A minibinder against a Bacteroides carboxypeptidase-like regulatory domain

The starting design is an 86-residue minibinder that lays its strands against a carboxypeptidase-like regulatory domain-containing protein from an unclassified Bacteroides. All structures and binding effects described here are computed, not measured in a laboratory.

Target sequence: MKTIILSLTLALSMSFSLNASNKTSNEKKSAMKETAAIESVENAEAVFTLNGTVYDPNENEALSGACIEIDGKKYYSDLSGNFNIPSLRKGKYTVSVNFISYQSQTVEVDLSKNETIEIAIRQL

Starting design: GPKLSAFTKANARYRVDIEDEGDLIRFLLDVAIIDGIFKAQGVAYIVSKPAEDSQPVIAVFYQDGDDLILKDEDNEYPVLSVELLD

Predicted complex (target, then binder):
């Protein structure tokens, strides 16, 4: 049985185009246009990047396509099991990781600089 | 063509290839059987393009006669090949 394969490329593009939370520092910089304010340093909204890896410690394998949820938004690990979440304000975050046939994992991150974390998850 | 029996190892990683409009699309998937359903999660990319353009995928597999079918949210595709990556 032949099926005309329609638009996997388009669906893939739509998945990546759909409301990515990859806002740049330029948007924050626009909010900081008050140069005369003496508290501009205190009012500056520094942003940080959370990098990480999702891996299976028992198989010693990085996991591709794992879902990382932080601040109500979803991100996904890449071919190497890495994720990059830019433009996060200073603060405490609950990071949840979900992947098929793996136990859900939650970690807490207190972000005050760019950070790199490794999230181990285990098969069910 | 490939069969569901190609998924020989539970909770294992597979390379699955399909063709769409002349492009070879490669899926790197963890495949599990949940409630009798072959479920998969991972990434896909167009082989002729940089692998950094990979996109997340959630899919299922089912057998339709001689065709192994990959079904994601929007589309169904006959599978060209399955390879266990171990």
């Amino acid at each position: 049985m032949k099926t005309i394969i329609l638009s996997l490329t388009l669906a893939l593009s739509m998945s990546f185009s759909l409301n990515a939370s990859n806002k740049t520092s330029n948007e924050k910089k626009s909010a900081m246009k008050e140069t005369a304010a003496i508290e501009s340093v205190e009012n500056a909204e520094a942003v940080f990047t959370l990098n990480g890896t999702v891996y299976d410690p028992n198989e010693n394998e990085a996991l591709s396509g794992a879902c990382i949820e932080i601040d109500g938004k979803k991100y996904y690990s890449d071919l190497s099991g890495n994720f990059n979440i830019p433009s996060l304000r200073k603060g405490k975050y609950t990071v949840s990781v979900n992947f098929i046939s793996y136990q859900s994992q939650t970690v807490e991150v207190d972000l005050s600089k760019n950070e790199t974390i490794e999230i181990a998850i285990r098969q069910l | 063509g490939p069969k569901l029996s190609a998924f020989t190892k539970a909770n294992a990683r597979y390379r699955v290839d399909i063709e769409d409009e002349g492009d070879l699309i490669r899926f790197l998937l963890d495949v599990a059987i949940i409630d009798g359903i072959f479920k998969a999660q991972g990434v896909a990319y167009i082989v002729s393009k940089p692998a950094e353009d990979s996109q997340p995928v959630i899919a299922v597999f089912y057998q339709d006669g001689d065709d192994l079918i990959l079904k994601d949210e929007d589309n169904e595709y006959p599978v060209l090949s399955v390879e266990l990556l171990d």

Binder Asp30, Ala32, Ile34 and Gln41 gather on the target's Phe99–Ile100 loop, with Asn11 hydrogen-bonding to target Ser101. Binder Leu28, Val43 and Tyr45 cover target Leu79, while Ile25, Phe27 and Tyr77 meet the target's N-terminal segment. Each step edits the running best, initially this design.

Step 1 combines L28Y and S54Y. Binder Leu28 packs against target Leu79, which Ser54 only grazes. Against the target, the pair makes for a worse predicted binder. Tyr28 keeps the Leu79 contact, and Tyr54 hydrogen-bonds to the backbone of target Tyr76 and rests on Ser77 and Asp78. The binder shifts, however, and its Ala32 leaves target Ile100. Accommodating the rings may cost more than the new contacts return.

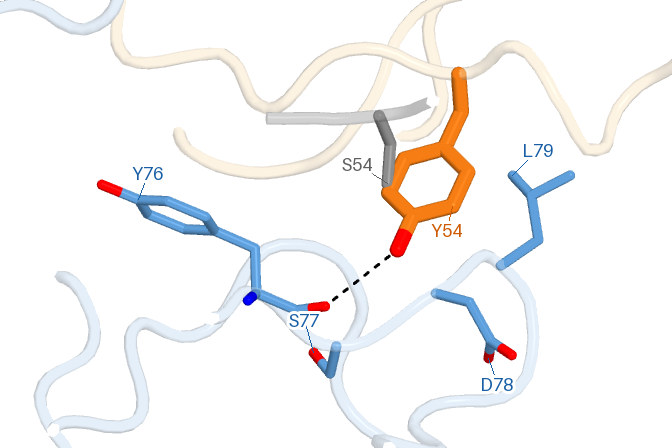
S54Y beside target Tyr76, Ser77, Asp78 and Leu79, with the old side chain gray, the new one orange and target residues blue. In every panel, a dashed line is a polar contact in that particular model; a bond that most other predictions lack is treated as absent in the text.

Step 2 is A40V, at a strand residue that brushes target Ile100. With this edit, the modelled association seems to deteriorate sharply. No reliable pose emerges. A branched side chain next to binder Gln41 may crowd the interface or disturb the fold.

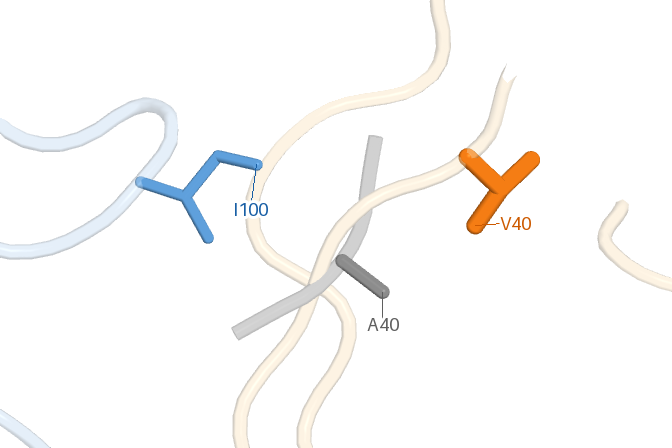
A40V near target Ile100, overlaid on the earlier pose.

Step 3 pairs A32W with S54Y. Binder Ala32 sits against target Ile100, and Ser54 skims Leu79. In terms of predicted binding, the pair makes the binder far inferior to the running best. Its placement becomes uncertain. Since Tyr54 allows a pose in step 1, the bulky tryptophan is the likelier cause, though it is not tested alone.

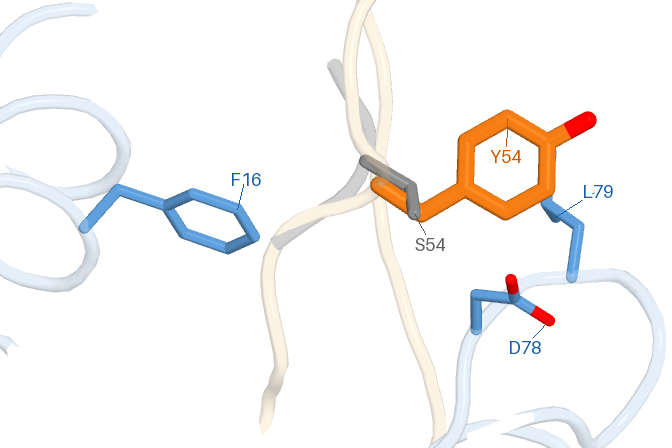
S54Y near target Phe16, Asp78 and Leu79, overlaid on the earlier pose.

Step 4 is N75K, where the asparagine lightly touches target Leu6, Ser7, Leu8 and Ala11. The edit is expected to leave the complex about as stable as before, and it is not kept. In a shifted pose the lysine only grazes target Ile4, apparently trading one marginal contact for another.

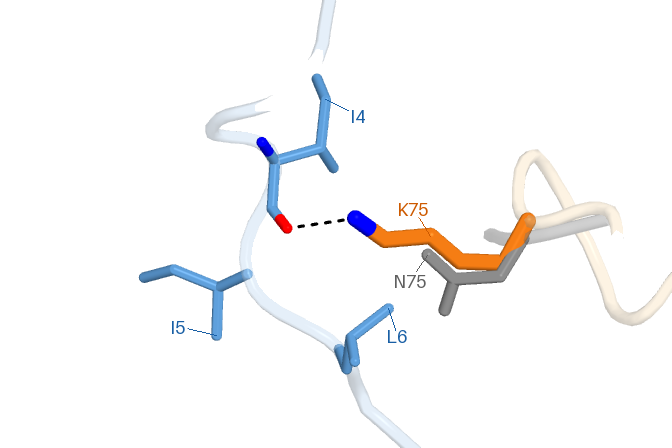
N75K near target Ile4, Ile5 and Leu6, with the old binder overlaid on the new pose.

Step 5 joins D72L and N75Q. Binder Asp72 just reaches target Leu8, and Asn75 skirts the same segment. When binding is computed, the pair hurts it badly. The pose moves, and neither new residue holds a steady contact. Such faint lost contacts explain little; removing a loop aspartate may unsettle the binder's own turn.

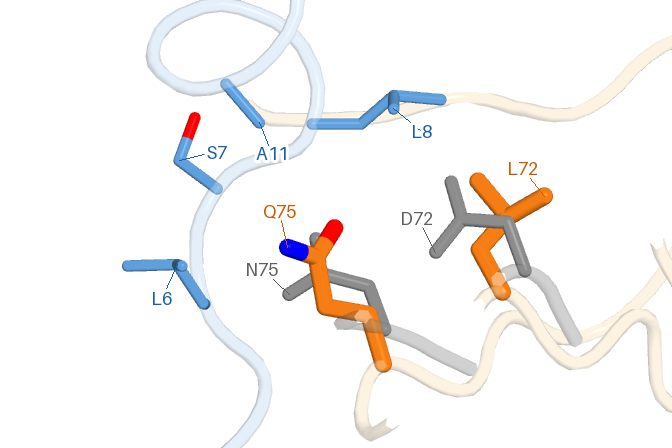
D72L and N75Q near target Leu6, Ser7, Leu8 and Ala11.

Step 6 brings P56K and D72Y. Binder Pro56 lies against target Tyr76, while Asp72 grazes Leu8. Together they make for a much worse predicted binder. The model finds no convincing pose. Losing the rigid proline could matter, as could again losing Asp72, and the two cannot be separated.

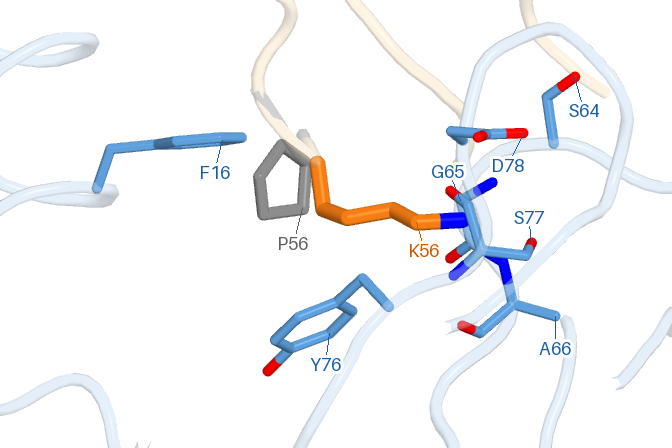
P56K near target Ser64 to Ala66 and Tyr76 to Asp78, overlaid on the earlier pose.

Step 7 combines E19I and Q55G. Binder Glu19 has no lasting contact, and Gln55 rests on target Leu12. With these edits, the predicted association seems to deteriorate. Neither replacement engages the target, and in the shifted pose binder Leu28 leaves target Leu79 and Ala32 leaves Ile100. Glycine may both remove packing and loosen its strand, though E19I could contribute.

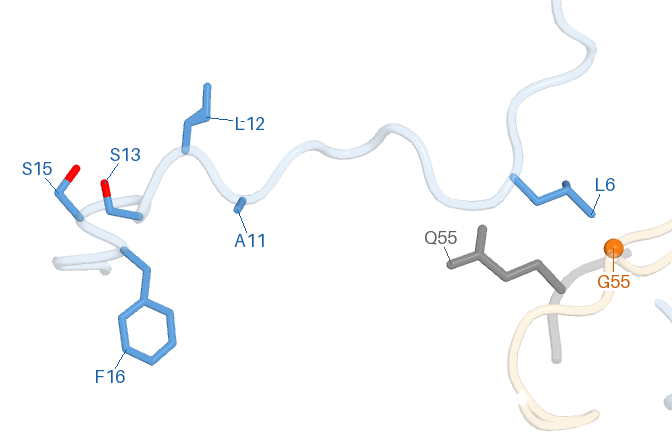
Q55G near target Leu6, Ala11, Leu12, Ser13, Ser15 and Phe16.

Step 8 is R13K, at a first-strand arginine that brushes target Ala62 and Ser64. In terms of predicted binding, the edit makes the binder superior to the running best, and it is carried forward. The lysine lightly touches target Glu61, Ala62 and Leu63, while binder Leu28 slips off Leu79. A slimmer cation near Glu61 may fit better, although contacts this light leave the reason uncertain.

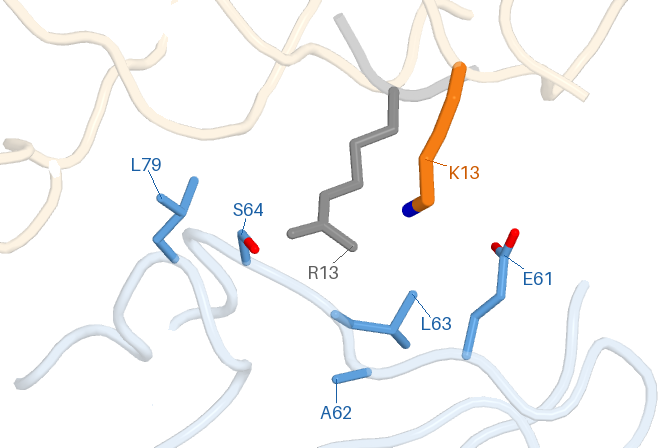
R13K beside target Glu61 to Ser64 and Leu79.

Step 9 is P50S, at a loop proline with no steady hold on the target. The edit is predicted to destabilize the complex. Serine makes no steady contact either, and the pose shifts. Any effect is probably indirect, perhaps through a more flexible loop.

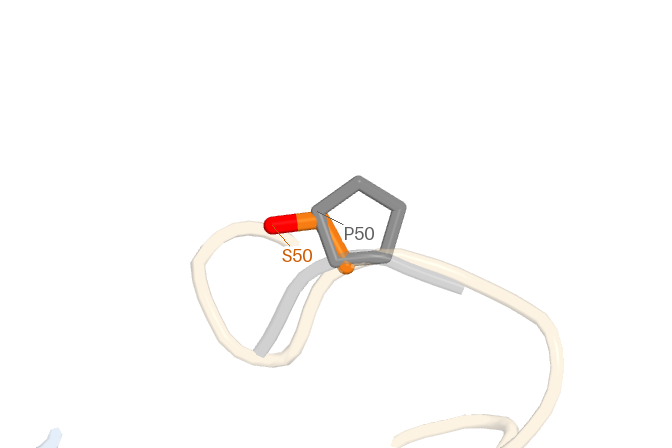
P50S, with no target residue close enough to draw.

Step 10 is Q55E, where the glutamine now packs against target Leu8 and Leu12. In the computed binding, this edit does great harm. Glutamate loses that packing as the binder moves. The two side chains are nearly the same size, so the likely problem is a charge beside leucines, which cannot repay the cost of shedding its water.

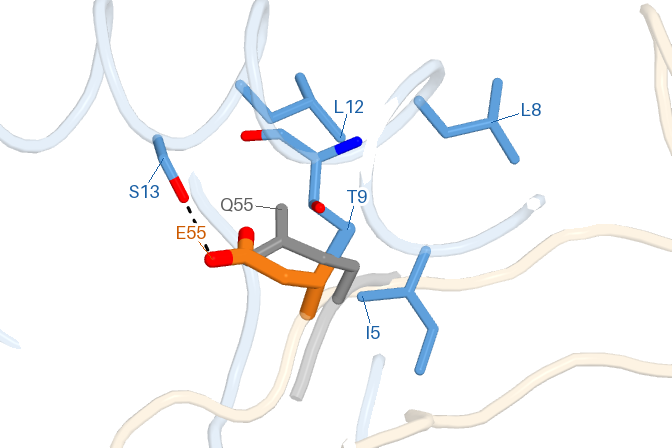
Q55E near target Ile5, Leu8, Thr9, Leu12 and Ser13.

Step 11 is Q41E. This glutamine hydrogen-bonds to the backbone of target Gly65 and Ile100 and packs against Phe99 and Ile100. The edit makes for a far worse predicted binder. No dependable pose remains. An amide both donates and accepts hydrogen bonds, whereas a carboxylate only accepts and would probably bury an unpaired charge here.

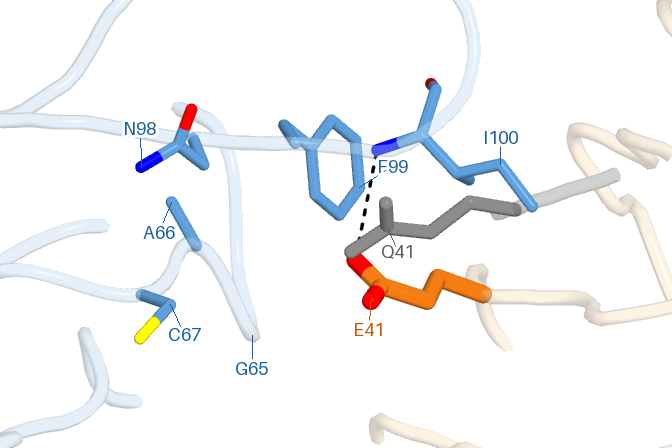
Q41E among target Gly65 to Cys67 and Asn98 to Ile100.

Step 12 pairs I25Y with E76L. Binder Ile25 now touches target Ile5, and Glu76 has no regular partner. With the pair, the modelled association seems to hold, and the running best stays. Tyr25 lies on target Lys29 and Met32, binder Asp20 and Asp23 form salt bridges with target Lys29 and Lys33, and Leu76 remains unengaged. These contacts apparently substitute for the old ones without adding to them.

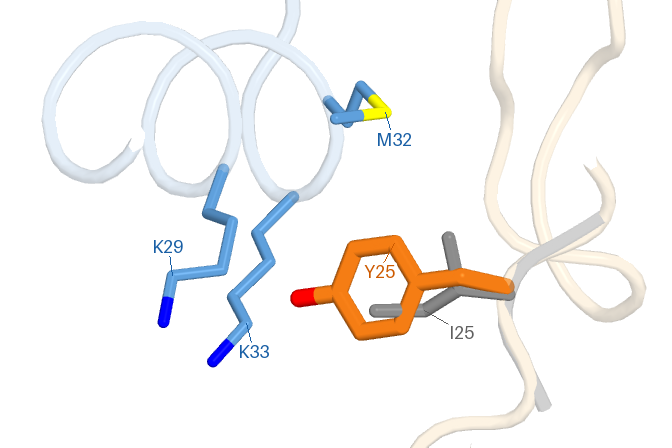
I25Y beside target Lys29, Met32 and Lys33, with the old binder overlaid on the new pose.

Step 13 is Q41I, at the glutamine that links the backbones of target Gly65 and Ile100. For predicted binding, it makes the binder far inferior to the running best. The pose is again unresolved. Isoleucine is uncharged but cannot hydrogen-bond through its side chain, so both replacements point to a need for the amide itself.

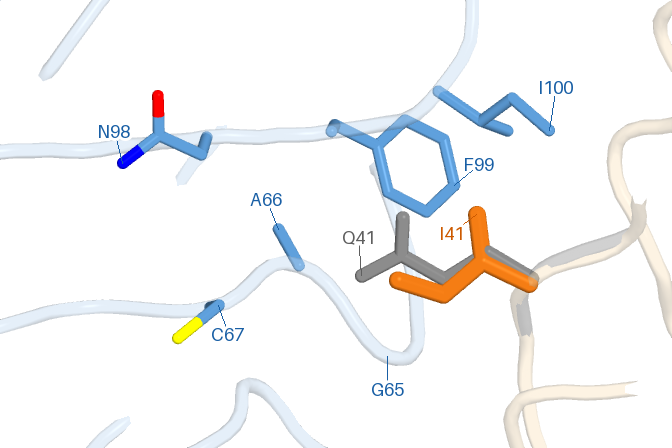
Q41I among target Gly65 to Cys67 and Asn98 to Ile100, overlaid on the earlier pose.

Step 14 combines D30H and P50S. Binder Asp30 lies against target Phe99, and Pro50 has no steady contact. The pair is predicted to stabilize the complex, and both edits are carried forward. His30 packs against target Phe99, Ile100 and Tyr102, while Ser50 stays unengaged. Binder Leu28 regains target Leu79, and Lys39 takes over from Ala32 on Ile100. Because P50S alone fares worse, the gain probably comes from histidine, whose ring suits this aromatic, nonpolar loop better than a carboxylate does.

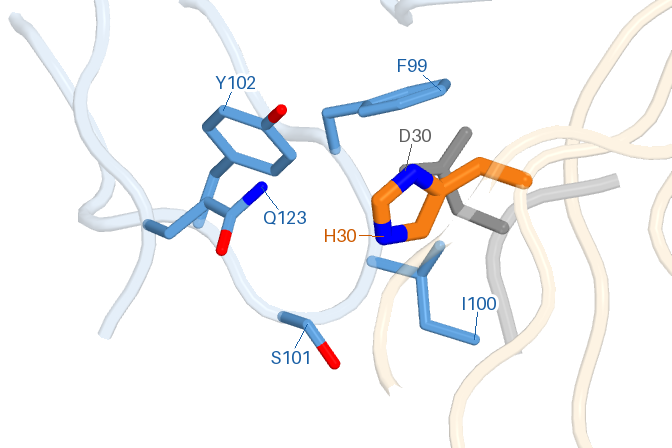
D30H beside target Phe99 to Tyr102 and Gln123.

Step 15 joins D23E and F27L, at binder residues that currently lack steady contacts. By computation, the pair neither helps nor hurts binding appreciably, and it is set aside. Glu23 reaches target Thr9, and Leu27 finds no partner. Binder Ala32 returns to target Ile100 as Tyr45 leaves Leu79, so gains and losses may cancel.

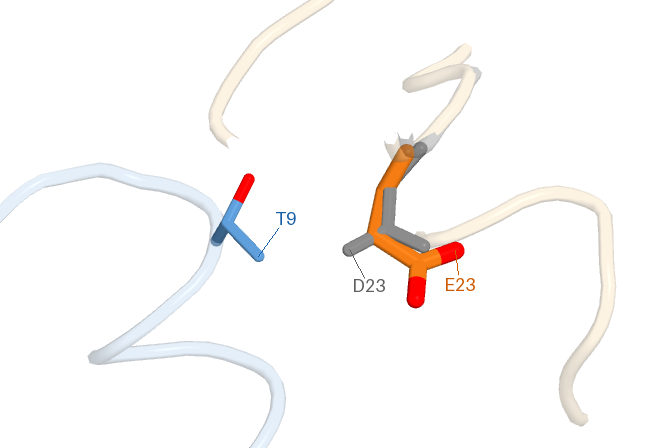
D23E near target Thr9, with the old binder overlaid on the new pose.

Step 16 pairs E21Q with I34N. Binder Glu21 grazes target Thr3, and Ile34 leans on Ile100. The pair makes for an essentially unchanged predicted binder and is not kept. Neither new residue keeps a contact, but binder Ala32 settles on target Ile100, perhaps compensating for the lost isoleucine.

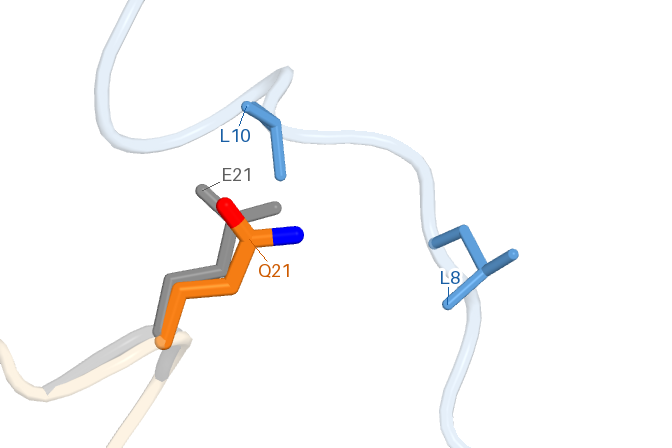
E21Q near target Leu8 and Leu10, with the old binder overlaid on the new pose.

The best design overall is that of step 14, carrying R13K, D30H and P50S. It is predicted to bind far better than the start, through a confidently modelled interface in which binder Lys13 forms a salt bridge with target Glu61.

Final design: GPKLSAFTKANAKYRVDIEDEGDLIRFLLHVAIIDGIFKAQGVAYIVSKSAEDSQPVIAVFYQDGDDLILKDEDNEYPVLSVELLD

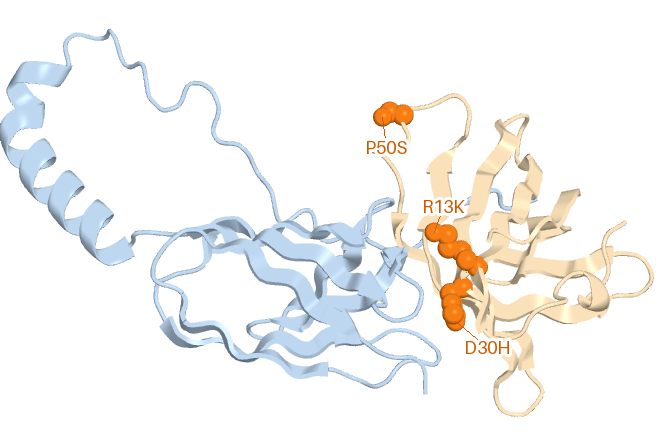
The final complex, with the target pale blue, the binder pale orange and side chains that differ from the start as orange spheres.

The predictions favor a binder centered on target Phe99 to Tyr102, with glutamine at binder position 41 to hydrogen-bond to backbone, a histidine ring at 30, and Asn11 facing target Ser101. They favor lysine at 13 near target Glu61, and the best design keeps Leu28, Val43 and Tyr45 around target Leu79 and Pro56 against target Tyr76. On the binder, they argue against replacing Gln41, enlarging Ala40 or putting an acid at 55 and, less certainly because those edits come in pairs, against bulk at 32 or loss of Asp72. Contacts with the target's N-terminal region vary from pose to pose, and new ones there bring no clear predicted gain.